# Redesigning a minibinder against HelX

The target is the thiol:disulfide interchange protein HelX from Rhodobacter capsulatus.

Target sequence: GYFAMQQNDPNAMPTALAGKEAPAVRLEPLGAEAPFTDADLRDGKIKLVNFWASWCAPCRVEHPNLIGLKQDGIEIMGVNWKDTPDQAQGFLAEMGSPYTRLGADPGNKMGLDWGVAGVPETFVVDGAGRILTRIAGPLTEDVITKKIDPLLAGTAD

Starting minibinder, 94 residues: MKLEGLTKEDFKKFLKNKEEIKKIAKEEIEEVEDIVIAYYAGLLKIAFFSKEEEIQGSLKIRDGKIKVSAKNNPELYAKASEKIVKLLEEILER

Backbone model:
Amino acid sequence: GYFAMQQNDPNAMPTALAGKEAPAVRLEPLGAEAPFTDADLRDGKIKLVNFWASWCAPCRVEHPNLIGLKQDGIEIMGVNWKDTPDQAQGFLAEMGSPYTRLGADPGNKMGLDWGVAGVPETFVVDGAGRILTRIAGPLTEDVITKKIDPLLAGTAD
Amino acid sequence: MKLEGLTKEDFKKFLKNKEEIKKIAKEEIEEVEDIVIAYYAGLLKIAFFSKEEEIQGSLKIRDGKIKVSAKNNPELYAKASEKIVKLLEEILER
């Protein structure tokens, strides 16, 4: 059966990167702001790395939940994947930005290294730059509470 | 209010007493079977789950400010949350 993979269960298809240092951050600027870097993933704070695209309908569905996480104080690093700057900026202008930092991956360089097969995908990265888990598919309230919140609770504020 | 400026050490005390907190939730709200307690960025979150493992509501506390959300019966969740907040204050005194 395909049941676990179809339900966005991050443990049903564990990333080969779980428990390992995150691969290199390889980003172009999105707009005028410089992209986030490897150092930004190693600043001692747990964060989410969210791969998204303006053309991605499930990304639009999860977006309010990402805004909620930002409002709760969670840092989210956005990777605009296989998209164009104009379309990405239009999406964020329409929907609001949940991202602490951004960068663009139009050529799938970072996505390839991180094993991203489609969007949305979200990685939970600890303050030392290690991937704690990978979640394929949209973040729902259930997924956040069951899979992300427990990992966040283990960090110092 | 004693729930201002909650720390990770306060959170550990709440986790140690999770069964007591869960007991209040289950007594006040029939549909609740379990809870999850999380802490991050100064926010304490208690999520209420049904027997089907579906989230039914949450209690969030940051700097003494309390927010309660519920899918159904918000009055019951507000009542349960008031009792839970009182217990959290008592736990900090232990």

Every structure and binding outcome here comes from computation, not from experimental measurement.

## The binder's first two strands and first helix

The first design makes the mutation L43→H on binder strand 2, where leucine rests against the target's D72. The result is a large predicted loss, and the starting sequence remains the current lead. The model cannot place this binder reliably, so the cause is uncertain, but a rigid imidazole ring may fit poorly in the space beside D72.

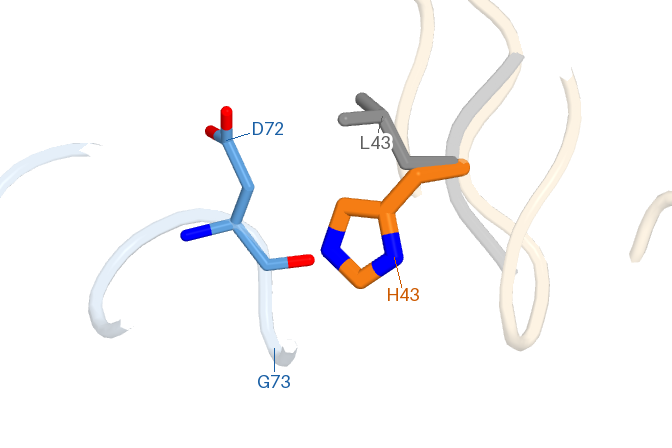
L43→H near target D72 and G73, with the old binder overlaid on the new pose, the old side chain in gray, the new one in orange and target residues in blue. In every panel, a dashed line is a polar contact in that particular model; the text goes by what most predictions agree on, which may be fewer bonds.

Next comes K8→W on binder helix 1, replacing a lysine that lies against target T155. Computed binding goes down, and the mutation is dropped. No dependable pose emerges; a bulky indole may be harder to accommodate near the target's C-terminal tail than a flexible, charged chain.

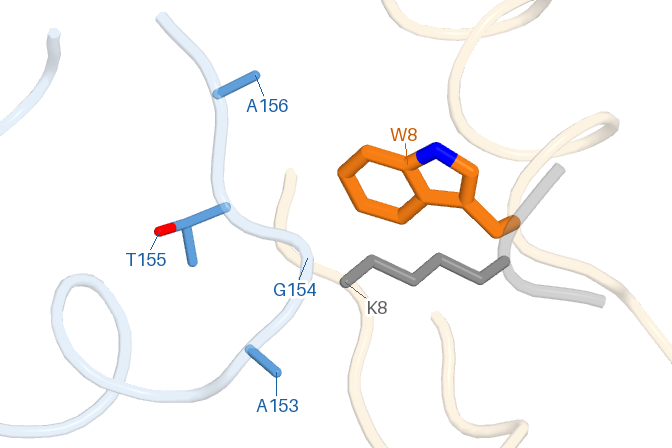
K8→W beside target A153, G154, T155 and A156.

Y40→F removes the hydroxyl from a strand 1 tyrosine that contacts target I74 and L152. This design is predicted to bind more tightly and becomes the current lead. Phenylalanine keeps both contacts and also reaches target I46. All three partners are aliphatic, so a plain aromatic ring plausibly suits the patch, although this need not mean that a hydroxyl has no place there.

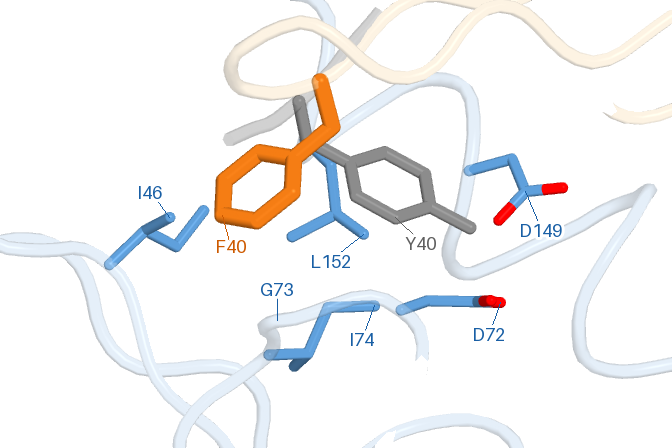
Y40→F among target I46, I74, D149 and L152.

F40→N puts a small amide in place of the ring that now touches target I46, I74 and L152. Predicted binding is far weaker, so F40 stays. The complex has no trustworthy arrangement, probably because asparagine is too short and polar to cover these hydrophobic side chains.

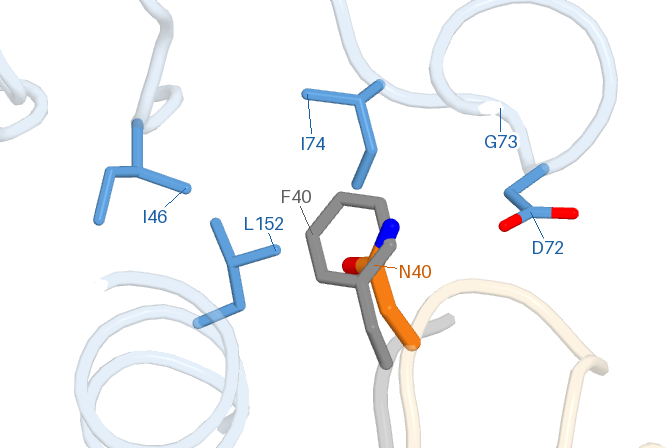
F40→N with target I46, D72, I74 and L152.

## The binder's C-terminus and strand 3

R94→E reverses the charge of the binder's last residue, which has no consistent contact with the target. Computed binding is essentially unchanged, and the current lead keeps arginine. Glutamate finds no partner either. Elsewhere, binder K8 meets target A156 and binder A41 forms a backbone hydrogen bond to target D157, with no evident benefit.

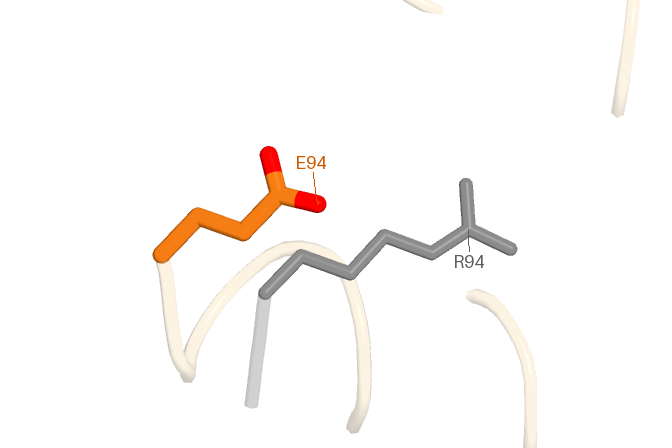
R94→E, with no target residue near enough to be drawn.

On strand 3, K60→L replaces a lysine that lies against target D72 and forms a salt bridge with it. The mutation is predicted to impair binding severely and is set aside. The model gives no reliable pose. Leucine cannot pair with a carboxylate, which makes the missing salt bridge a likely cause.

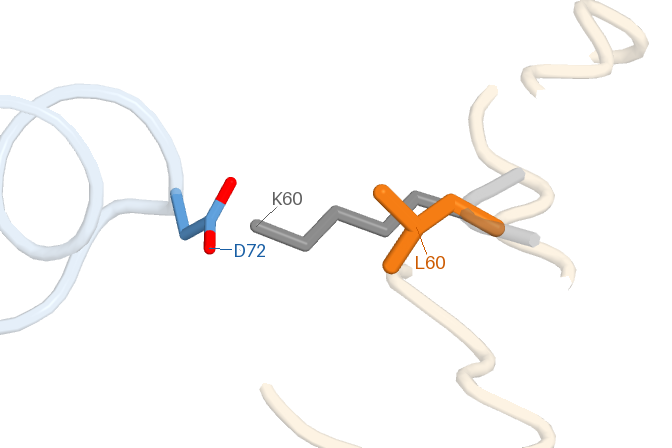
K60→L next to target D72.

K60→H exchanges the same lysine, the salt-bridge partner of target D72, for histidine. This design is predicted to bind more weakly, and K60 is retained. Histidine makes no lasting target contact, and the binder moves. Its K8 gains contact with target A156, and its K8 and K12 form salt bridges to target D157, while its F40 leaves target L152 and its K45 loses the hydrogen bond to target T145. Shorter and mostly neutral, histidine seems unable to supply the reach and charge of lysine.

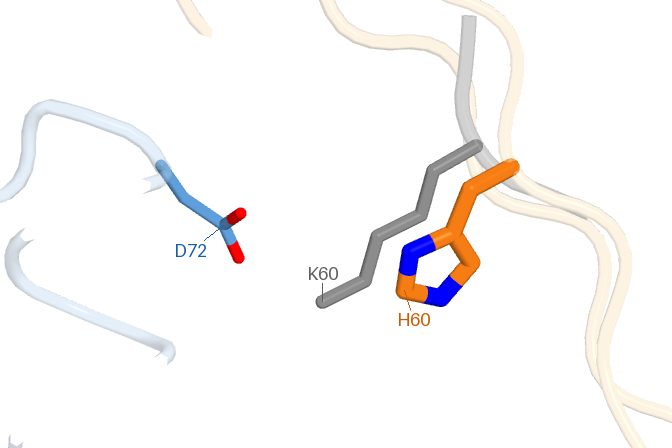
K60→H and the target's D72.

## Strand 1 and the neighboring helix 1

F40→W enlarges the binder ring that sits on target I46, I74 and L152. Predicted binding holds about level, so the current lead stands. In a shifted pose, tryptophan touches target I74, D149 and L152 but not I46. Binder K8 gains contact with target A156 and a salt bridge to D157, binder V36 meets target M5, and binder A38 parts from target D149. The site appears to accept a larger ring if the binder adjusts around it.

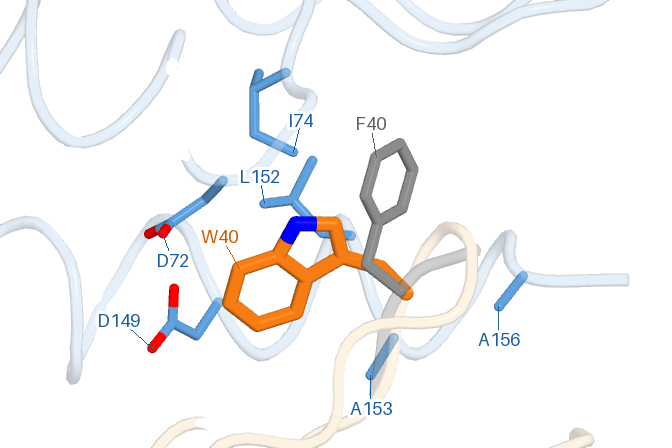
F40→W near target I74, D149 and L152, with the old binder superimposed on the new pose.

V36→K places a charge on binder strand 1, at a valine with no persistent target contact in the current lead. Computed binding goes up, and K36 is carried forward alongside F40. The lysine has no steady partner either, so the contacts do not explain the gain. A longer-range attraction to acidic target residues such as D157 is only a possibility.

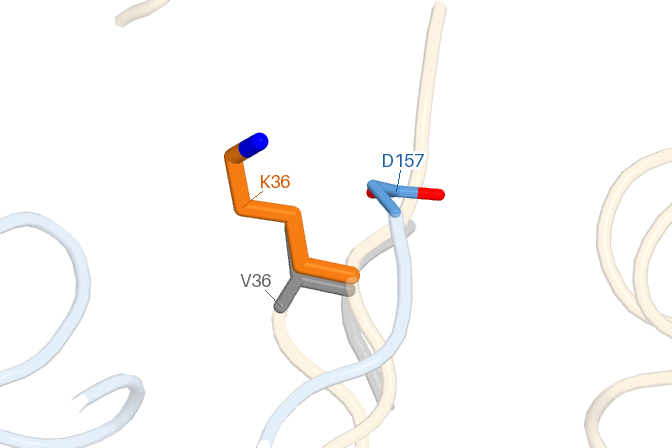
V36→K shown with target D157.

With K36 in place, F40→Y restores the hydroxyl to a ring that now contacts target I74 and L152. There is no clear predicted gain or loss, and phenylalanine stays. Tyrosine keeps those contacts, and it both touches and hydrogen-bonds to target D149. Binder K8 bonds to the backbone of target A156, while binder R62 bonds to the backbone of target Q71 and leans on D72. The earlier advantage of phenylalanine thus seems to depend on context, perhaps because the hydroxyl costs little once it has a partner.

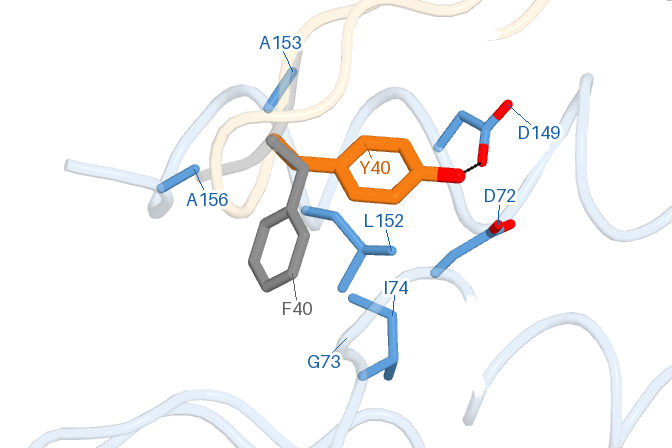
F40→Y beside target I74, D149 and L152.

K18→H alters a helix 1 lysine that has no regular partner on the target. The design is predicted to bind about as well as the current lead and is not adopted. Histidine likewise stays out of the interface. Binder I37 gains a backbone hydrogen bond to target T155, binder A38 touches that threonine, and binder R62 bonds to the backbone of target Q71, apparently to little net effect.

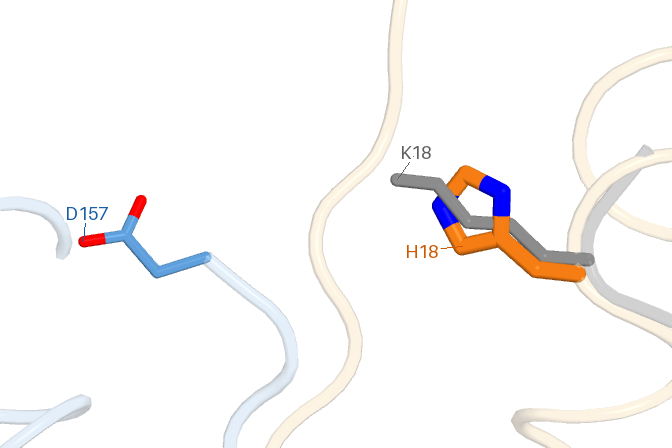
K18→H shown with target D157.

F40→I trades the ring lying on target I74 and L152 for a branched aliphatic chain. Computed binding goes down sharply, and the mutation is discarded. Isoleucine touches target L152 and A153 but misses I74, and binder I55 loses its backbone hydrogen bond to target D142. A new contact from binder F11 to target A156 and a bond between the backbones of binder Y39 and target G154 do not compensate. Hydrophobicity alone seems insufficient without the reach and flat face of a ring.

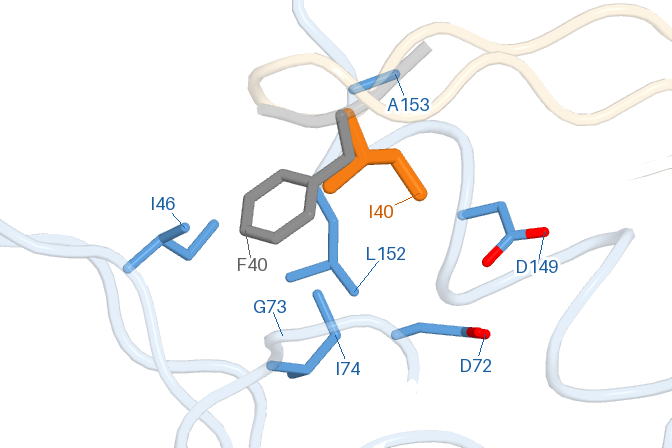
F40→I among target I46, I74, L152 and A153.

## Strand 2 and the following loop

K45→L removes a strand 2 amine that hydrogen-bonds to target T145 and forms a salt bridge with target D149. A large predicted loss follows, leaving the current lead in place. The binder docks differently, with the leucine against target L152 and A153. This suggests that the lysine's polar contacts help set the position of the binder's sheet along this target helix.

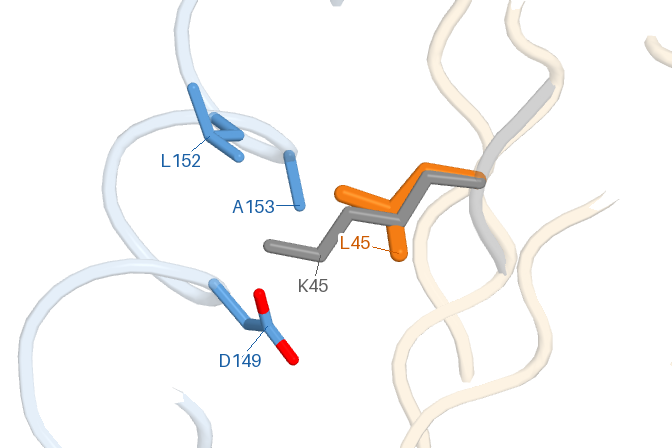
K45→L near target D149, L152 and A153, with the old binder overlaid on the new pose.

I55→T changes a binder loop residue that contacts target E141, D142 and T145 and makes a backbone hydrogen bond to D142. Predicted binding is much the same, and isoleucine is kept. Threonine retains the backbone bond and adds another hydrogen bond to D142, now its only partner. Binder K8 touches target G154 and bonds to its backbone, binder F11 meets target P10, and binder K45 loses its bond to target T145. The new polar contacts may roughly offset what is lost.

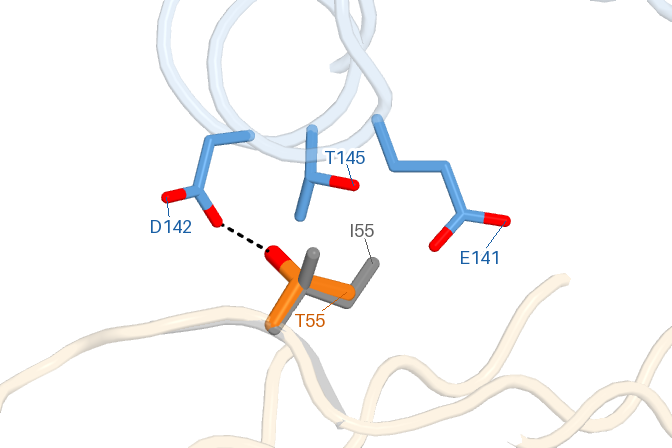
I55→T with target E141, D142 and T145, the old binder superimposed on the new pose.

## The sheet facing target D72 and L152

R62→N shortens a strand 3 side chain that hydrogen-bonds to the backbone of target D72. Predicted binding is weaker, so arginine remains. Asparagine holds no stable target contact, probably because it cannot span the gap. New contacts from binder K8 to target T155 and from binder L15 to target D157 do not make up the difference.

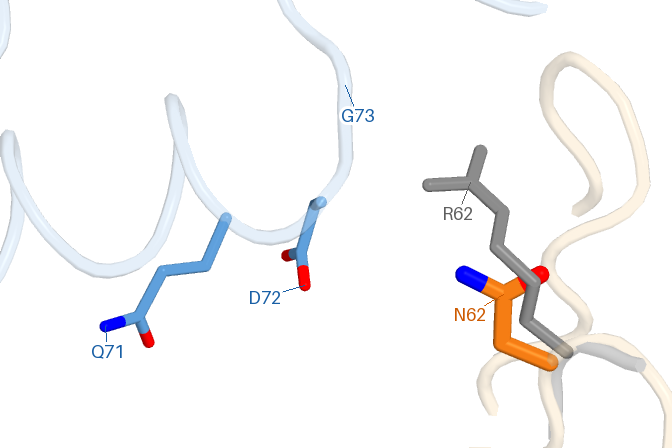
R62→N opposite target Q71, D72 and G73.

F40→M substitutes a flexible hydrophobic chain for the ring on target I74 and L152. The design is predicted to bind far more weakly and goes no further. Methionine reaches target I46 and L152 but not I74, and the backbone hydrogen bond from binder I55 to target D142 disappears. Isoleucine at position 40 causes the same losses, which suggests that a ring here also helps seat the binder's loop.

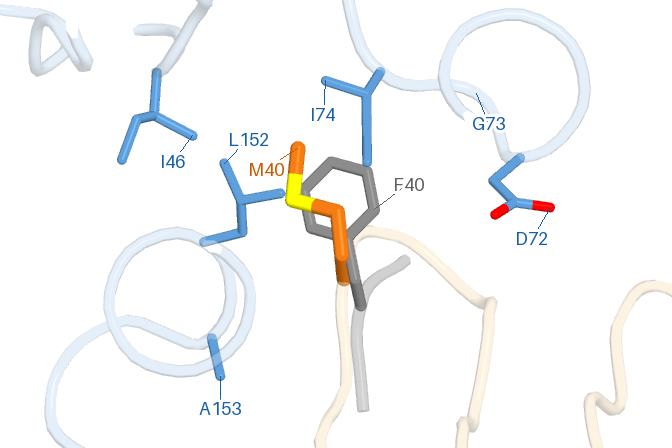
F40→M among target I46, I74, L152 and A153.

L43→T introduces a small polar residue where the strand 2 leucine touches target D72. The mutation is predicted to improve binding and joins K36 and F40 in the current lead. Threonine still contacts D72 and now hydrogen-bonds to its backbone. Binder F40 adds contacts with target D72 and D149, and binder A41 meets target G73, although binder I55 loses its backbone bond to target D142. Given the histidine result, polarity alone is an unlikely explanation; a compact hydrogen-bonding group may let the sheet settle closer.

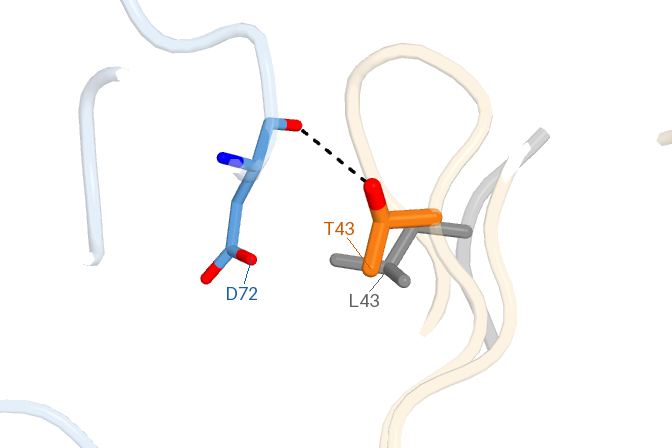
L43→T beside target D72.

F40→E puts a carboxylate in place of the ring that now contacts target D72, I74, D149 and L152. Computed binding falls steeply, and F40 is retained. The model settles on no convincing pose. A negative charge would probably be poorly solvated against the hydrophobic residues and repelled by the flanking aspartates.

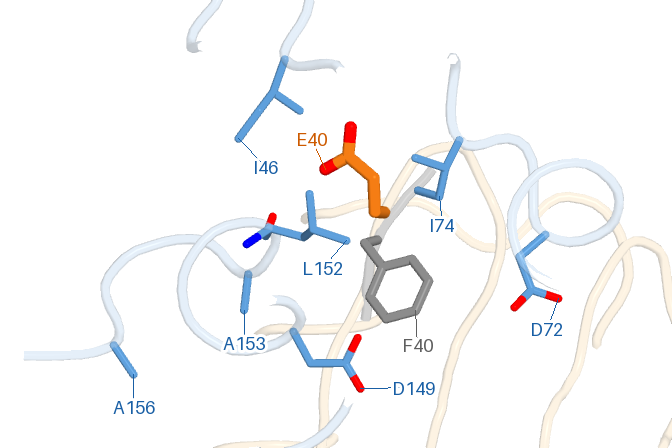
F40→E with target D72, I74, D149 and L152.

Y39→M replaces a strand 1 tyrosine that only grazes target A153. Predicted binding scarcely moves, and the current lead is unchanged. Methionine brushes target A153 and G154, while binder F11 gains contact with target A156 and binder F40 loses contact with target D72. Position 39 seems too peripheral for its ring to matter much.

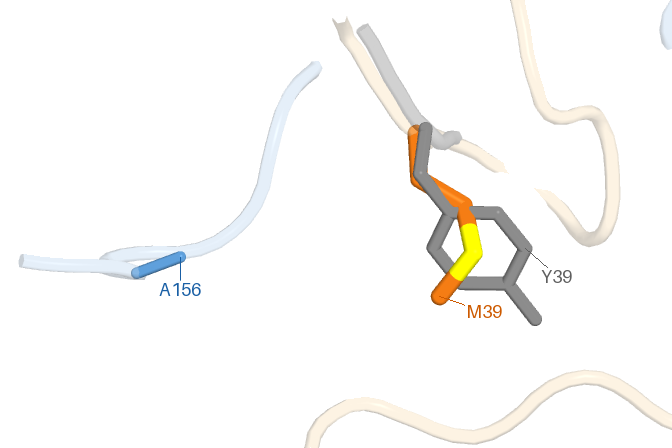
Y39→M near target A156.

## The whole interface

The best design overall carries V36→K, Y40→F and L43→T. Its predicted binding is far stronger than that of the starting design, and its interface is modelled with moderate confidence.

Final sequence: MKLEGLTKEDFKKFLKNKEEIKKIAKEEIEEVEDIKIAYFAGTLKIAFFSKEEEIQGSLKIRDGKIKVSAKNNPELYAKASEKIVKLLEEILER

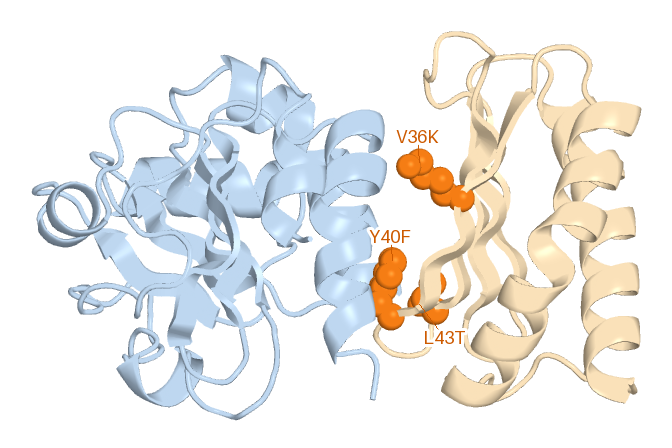
The final complex, with the target in pale blue, the binder in pale orange and the side chains changed by V36→K, Y40→F and L43→T as orange spheres.

The predictions favor an aromatic ring at binder position 40, covering target I74 and L152 between the acidic D72 and D149. Phenylalanine serves well, tryptophan is comparable, and tyrosine matches or trails phenylalanine depending on the background.

Around that ring, they favor long, positively charged binder side chains: K45 for target T145 and D149, K60 for the carboxylate of target D72, and R62 for its backbone. At binder position 43 they prefer threonine, which is compact and bonds to that same backbone. Lysine is also favored at binder position 36, though no direct contact accounts for it.

Binder position 55 accepts either isoleucine or threonine against target D142, and the mutations tried at positions 18, 39 and 94 make little difference. The modelled interface also includes binder A41, F49, E53 and K67, which meet target G73, T145, K146 and Q71 respectively, but their importance is untested.

The predictions argue against aliphatic, small polar or acidic residues at binder position 40, histidine at 43, tryptophan at 8, and shorter, uncharged replacements at 45, 60 or 62. They also give little reason to pursue extra contacts with the target's C-terminal tail at the expense of the aromatic ring or the polar contacts around it.